Engineer: The target is a cyclic nucleotide-binding domain-containing protein.

Target sequence: MHYQVININENLSQLSELWSPKVVGEINDFQFKLVKIAGDFIWHEHQGADKVFIVLEGEMFIAFRDGQVKISKGEMFIVPGGAEQKPFAEKECHIMLVEPKGAVNSGGTESE

Starting minibinder: GSSAARLTERDKRMLKEIAEFAVEALDKGEGFENKTLAQKANQAKIVVLEYGGNEFSLRTVREMIRAVKGKDAEKARRDFEEIIERLSQ

Co-folded model of the target and the binder:
Amino acid sequence: MHYQVININENLSQLSELWSPKVVGEINDFQFKLVKIAGDFIWHEHQGADKVFIVLEGEMFIAFRDGQVKISKGEMFIVPGGAEQKPFAEKECHIMLVEPKGAVNSGGTESE
Amino acid sequence: GSSAARLTERDKRMLKEIAEFAVEALDKGEGFENKTLAQKANQAKIVVLEYGGNEFSLRTVREMIRAVKGKDAEKARRDFEEIIERLSQ
């Protein structure tokens, strides 16, 4: 068994673009992704899966049709599957996402 | 629409919204210097990869990426409008 520590800050430093998630780990059916965001995403919903937002630096908001939440550094929020949402941040925000792996990823990596 | 028959209605809606935002940004002169279009292309990539899009969804995303890399605001606006029209069928 070879044990390896995943350094979050080192992985964040490799992200040069906003809205470009990087998978940094997996546990069972879930992926852990790091992403830097600023500005607005689109209104969307994620069918059949809950999604976790963890704010590592800065702050963000998630708009819902009937309200919104603010997520500050050190906080996390769980968006229920099927909820229509719009994530946004006024300034660059660094987050970790936790969500299930996609069905296509289960054995058919489209890599050559 | 037969031209977008291989795209899911979800992918059409989300990619169309991104393309519409891109056109709006270009109309405001917020095109390439502030990286707004590159960020929208990345968001389109998230939509397709996170939600399991197909090759037609991926092709649409590649069109958006090429429009952004071309760094020609008039041409990019035309490219995004053609995408919007196709996704509206």

Analyst: Every structure and outcome here is a model's prediction, with nothing measured in a lab.

Engineer: What does V47->P do in the binder's second helix?

Analyst: Predicted affinity decreases sharply. V47 only grazes target F41 and I42, yet with proline the model finds no reliable binding arrangement. Proline lacks a backbone amide hydrogen, so it probably disrupts this helix.

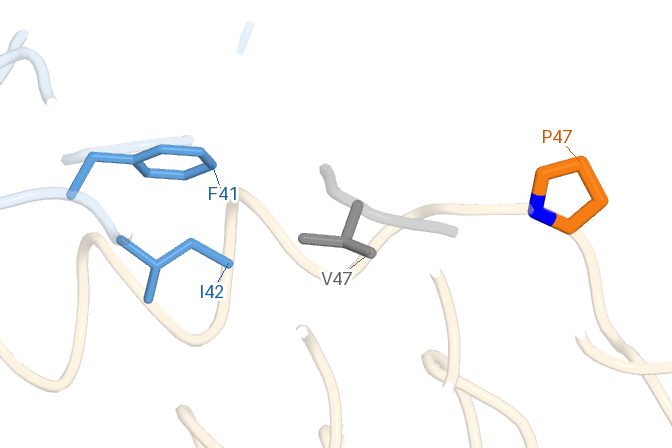
V47->P laid onto the earlier pose near target F41 and I42, with the old side chain gray, the new orange and target residues blue. In every panel, a dashed line is a polar contact in that particular model; the discussion ignores those that don't recur across predictions.

Engineer: And I46->L, in the same helix?

Analyst: The modelled interface deteriorates. Both side chains rest against target W19, P21 and F41, and binder V47 now packs against F41. The contacts don't explain the loss, though isoleucine's shape may fit this hydrophobic patch better.

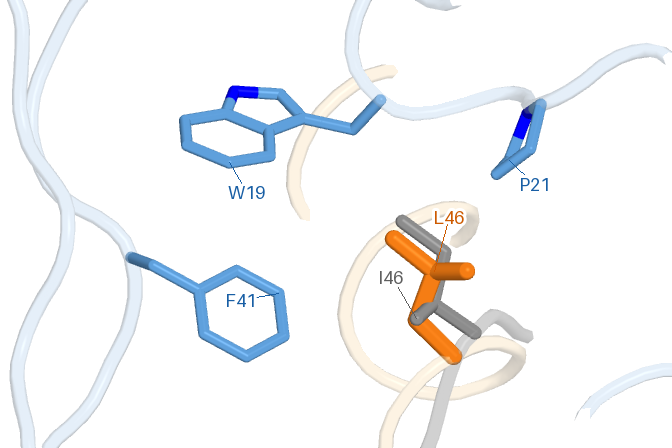
I46->L beside target W19, P21 and F41.

Engineer: What if I46->L comes with I18->L in the first helix?

Analyst: That is a predicted loss. Binder position 18 lets go of target I42, and position 46 keeps P21 and F41 but loses W19. The pose shifts, and binder E17 trades I42 for a salt bridge with target R65. Since I46->L is unfavorable alone, the share of I18->L is unclear.

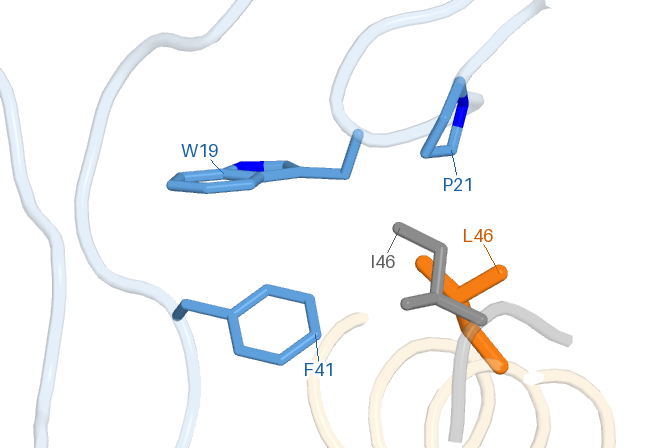
I46->L with target W19, P21 and F41.

Engineer: How does K40->F fare in the second helix?

Analyst: The binder is far less likely to bind, by the model. K40 only brushes target D40, but phenylalanine leaves the placement uncertain. A positive charge may suit that acidic neighborhood better than an aromatic ring.

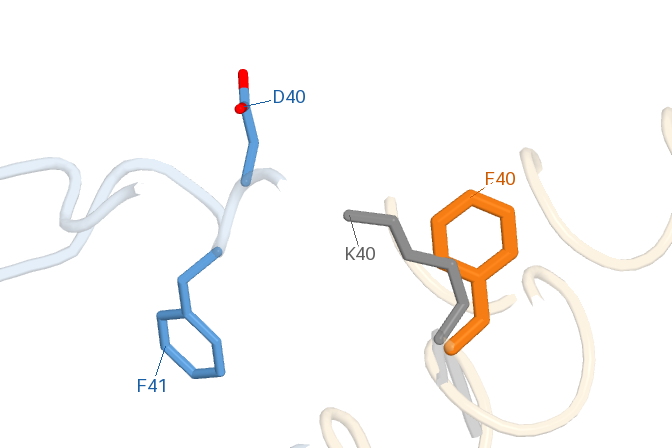
K40->F near target D40 and F41.

Engineer: What about Q39->R with I46->E?

Analyst: They bring a large predicted loss. In the template, still the starting design, Q39 lies against target L18 and W19, and I46 against W19, P21 and F41. The variant has no dependable pose. Burying glutamate's charge there could be costly, but neither substitution is isolated.

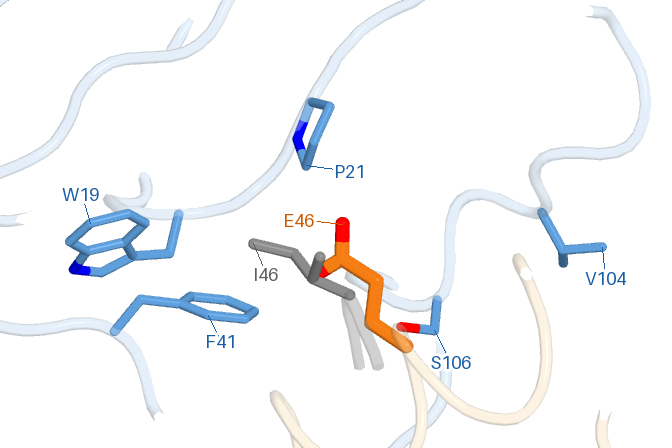
I46->E among target W19, P21, F41, V104 and S106.

Engineer: What happens with L7->R, early in the first helix?

Analyst: Predicted affinity increases, and this becomes the template. Neither residue holds a steady contact with the target, so direct contacts offer no explanation. Arginine may simply suit an exposed position better.

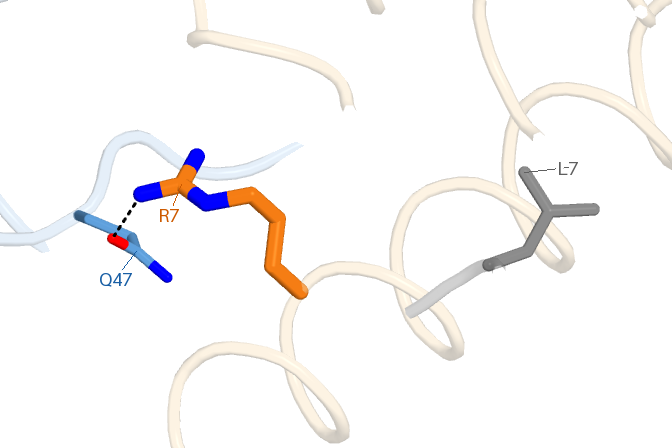
L7->R near target Q47, with the old binder laid onto the new pose.

Engineer: And D11->L in the first helix with I65->K in the third?

Analyst: The modelled interface improves, so both join the template. Neither position steadily touches the target before or after, but the pose shifts. Binder R7 meets target Q47, binder R10 forms a salt bridge with target E45, and binder E50 packs against target H46. Other contacts go, including binder Y51 against target H44. The effect looks indirect and can't be assigned to either substitution.

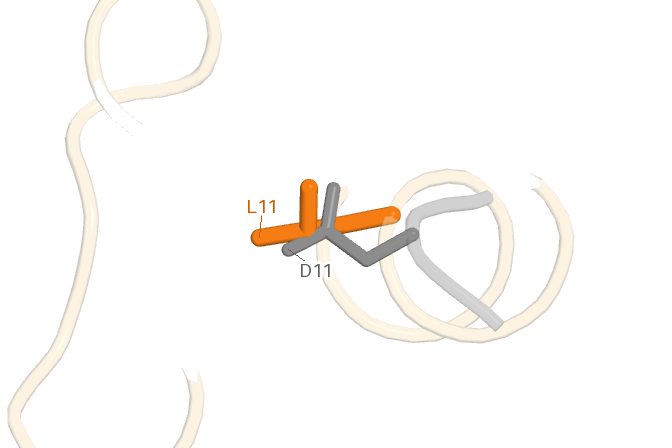
D11->L, with no target residue close enough to draw.

Engineer: How about Q43->V in the second helix, with G53->M in the following loop?

Analyst: Predicted affinity decreases. Valine keeps glutamine's packing against target W19 and F41 but cannot hydrogen-bond to the D40 backbone. Methionine loses glycine's faint contact with target V104, and the pose moves. Either change could be responsible.

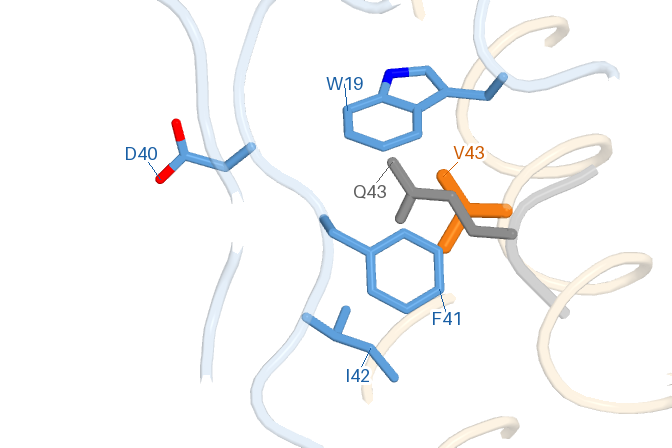
Q43->V with target W19, D40, F41 and I42.

Engineer: What about Q43->D, with L58->F in the third helix?

Analyst: The modelled interface deteriorates severely. Binder L58 hardly reaches target E110, whereas Q43 is central, and the variant cannot be placed reliably. Aspartate is shorter and would put negative charge near target D40, though L58->F may contribute.

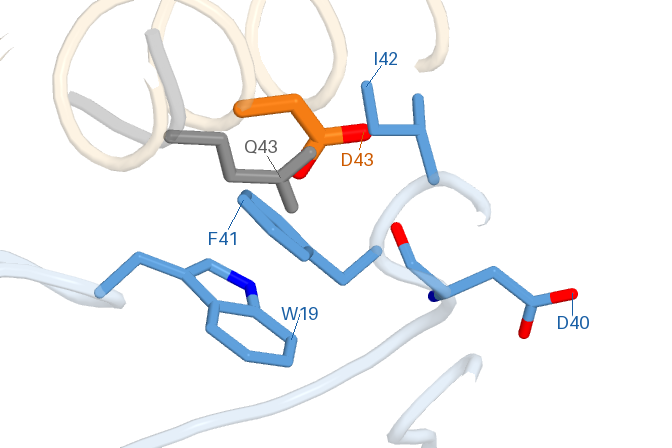
Q43->D beside target W19, D40, F41 and I42.

Engineer: And Q43->N with L49->V, both in the second helix?

Analyst: Binding becomes much less likely, by the model, and no convincing pose emerges. Shortening both side chains may weaken position 43's hold on target W19 and F41, and position 49's packing against V104. Their effects can't be separated.

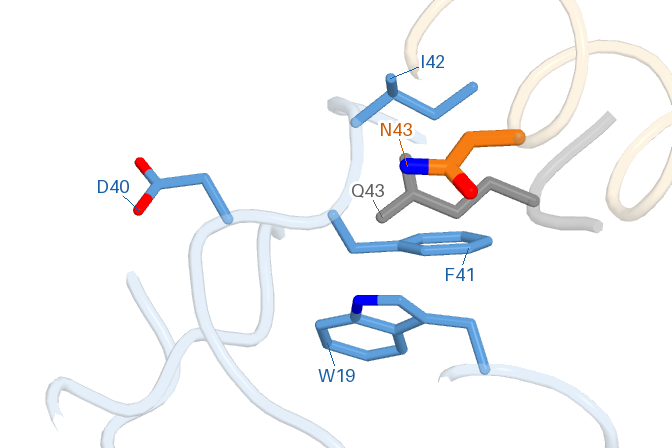
Q43->N near target W19, D40, F41 and I42.

Engineer: What comes of K40->Y with V47->K?

Analyst: The predicted loss is large. Tyrosine gives up binder K40's hydrogen bond to the target D40 backbone. Position 47 moves from target F41 and I42 to F41 and H44, bringing charge to a hydrophobic spot, and binder E50 loses its salt bridge with target K51. Either substitution could matter.

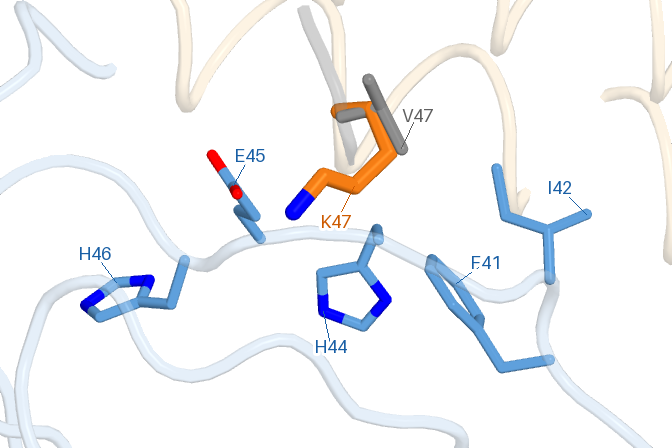
V47->K with target F41, I42, H44, E45 and H46.

Engineer: What does Q43->M do alone?

Analyst: Predicted affinity is essentially unchanged, and the template stays. Methionine packs against target W19 and F41 as glutamine does, and binder F21 gains contact with target I42. Binder positions 40 and 43 lose their hydrogen bonds to the D40 backbone, which suggests that a long, uncharged side chain matters more here than those bonds.

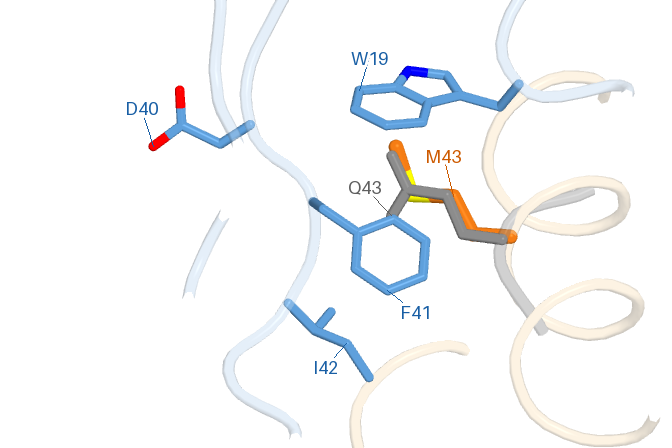
Q43->M against target W19, D40, F41 and I42.

Engineer: And K40->Q with Q43->N?

Analyst: Predicted affinity decreases steeply. Both original residues hydrogen-bond to the target D40 backbone, and the variant has no trustworthy pose. Lost charge at 40 or lost reach at 43 would each fit the earlier trials.

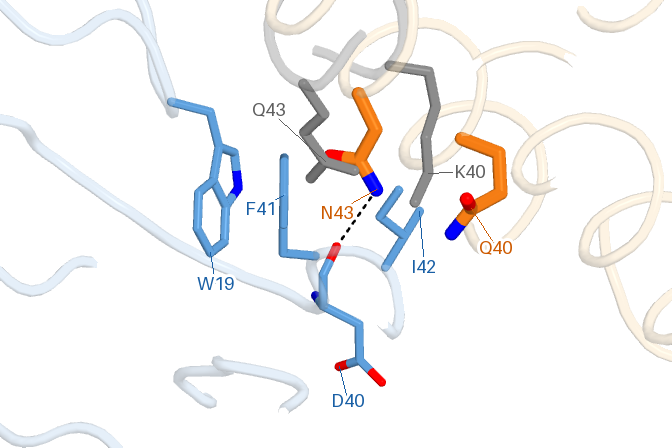
Q43->N and K40->Q near target W19, D40, F41 and I42.

Engineer: How does R62->Y fare in the third helix?

Analyst: The modelled interface holds about level, so R62 stays. Arginine only skims target E112, and tyrosine makes no lasting contact. Although the pose shifts, this position seems peripheral.

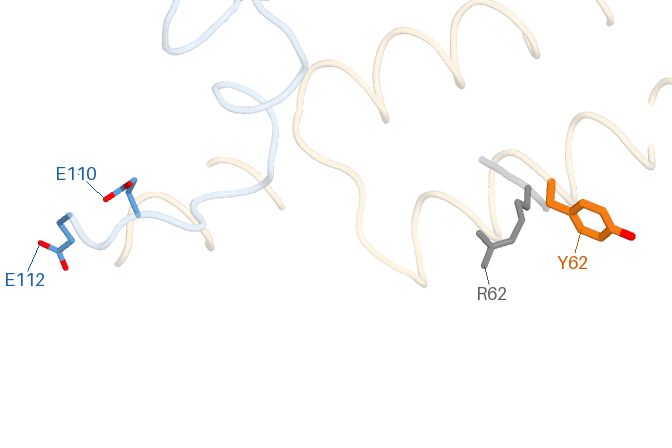
R62->Y near target E110 and E112.

Engineer: What about F21->L in the first helix with Q39->A in the second?

Analyst: That is a predicted gain, and both enter the template. Leucine lightly touches target I42, where phenylalanine has no steady contact, while alanine retains little of glutamine's packing against L18 and W19. Binder E17 regains I42, though V47 loses it and R7 leaves target Q47. Smaller side chains may let the helices settle better, and alanine favors helices, but neither substitution earns the credit alone.

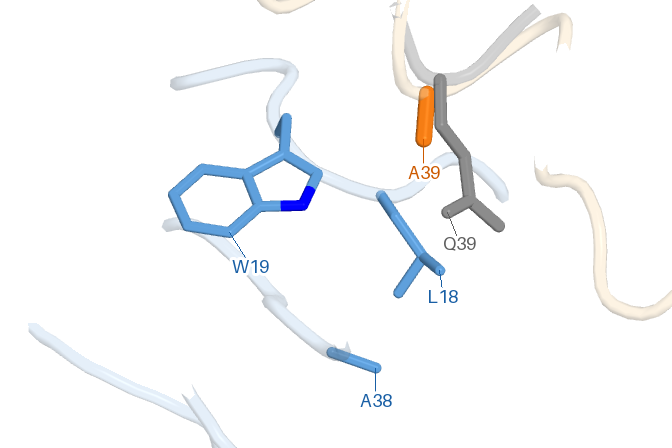
Q39->A beside target L18, W19 and A38.

Engineer: And Y51->L, at the end of the second helix?

Analyst: Predicted affinity stays much the same, and the template keeps tyrosine. Y51 hydrogen-bonds to target Q47 and the E45 backbone and packs against Q47, whereas leucine just grazes E45. Binder R10's salt bridge with E45 also disappears, so these contacts appear dispensable.

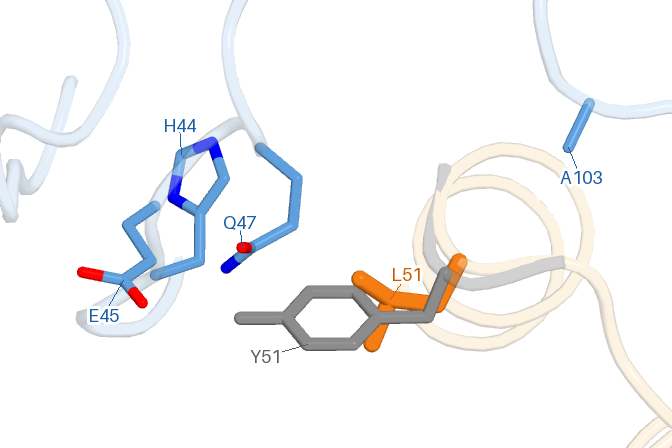
Y51->L with target H44, E45, Q47 and A103.

Engineer: Which design is best overall?

Analyst: The one carrying L7->R, D11->L, F21->L, Q39->A and I65->K. Its modelled interface is confident and far better than the starting one.

Final sequence: GSSAARRTERLKRMLKEIAELAVEALDKGEGFENKTLAAKANQAKIVVLEYGGNEFSLRTVREMKRAVKGKDAEKARRDFEEIIERLSQ

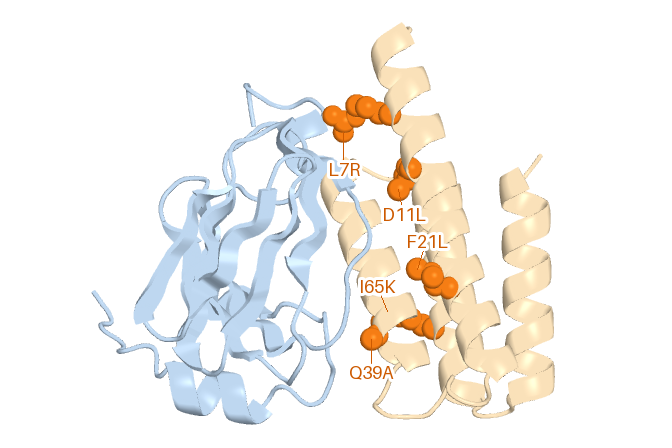
The final complex, with the target pale blue, the binder pale orange and side chains that differ from the start as orange spheres.

Engineer: What does this target want from a binder?

Analyst: The predictions favor an intact second helix covering target W19, P21 and F41. They favor isoleucine at binder position 46, a small hydrophobic residue at 47, a long, uncharged glutamine or methionine at 43, and lysine at 40 near target D40.

Binder M14, E17 and I18 cover target I42. Binder N42 hydrogen-bonds to target E17 and the L18 backbone, and binder E50 pairs with target K51, although M14, E17, N42 and E50 are never varied. Positions 51 and 62 tolerate the replacements tried, and the predicted gains come from peripheral changes that leave the core side chains in place.

The model disfavors proline at 47, leucine at 46 and phenylalanine at 40. Charge at 46 or 47 and short side chains at 43 also look worth avoiding, though that evidence comes only from paired substitutions.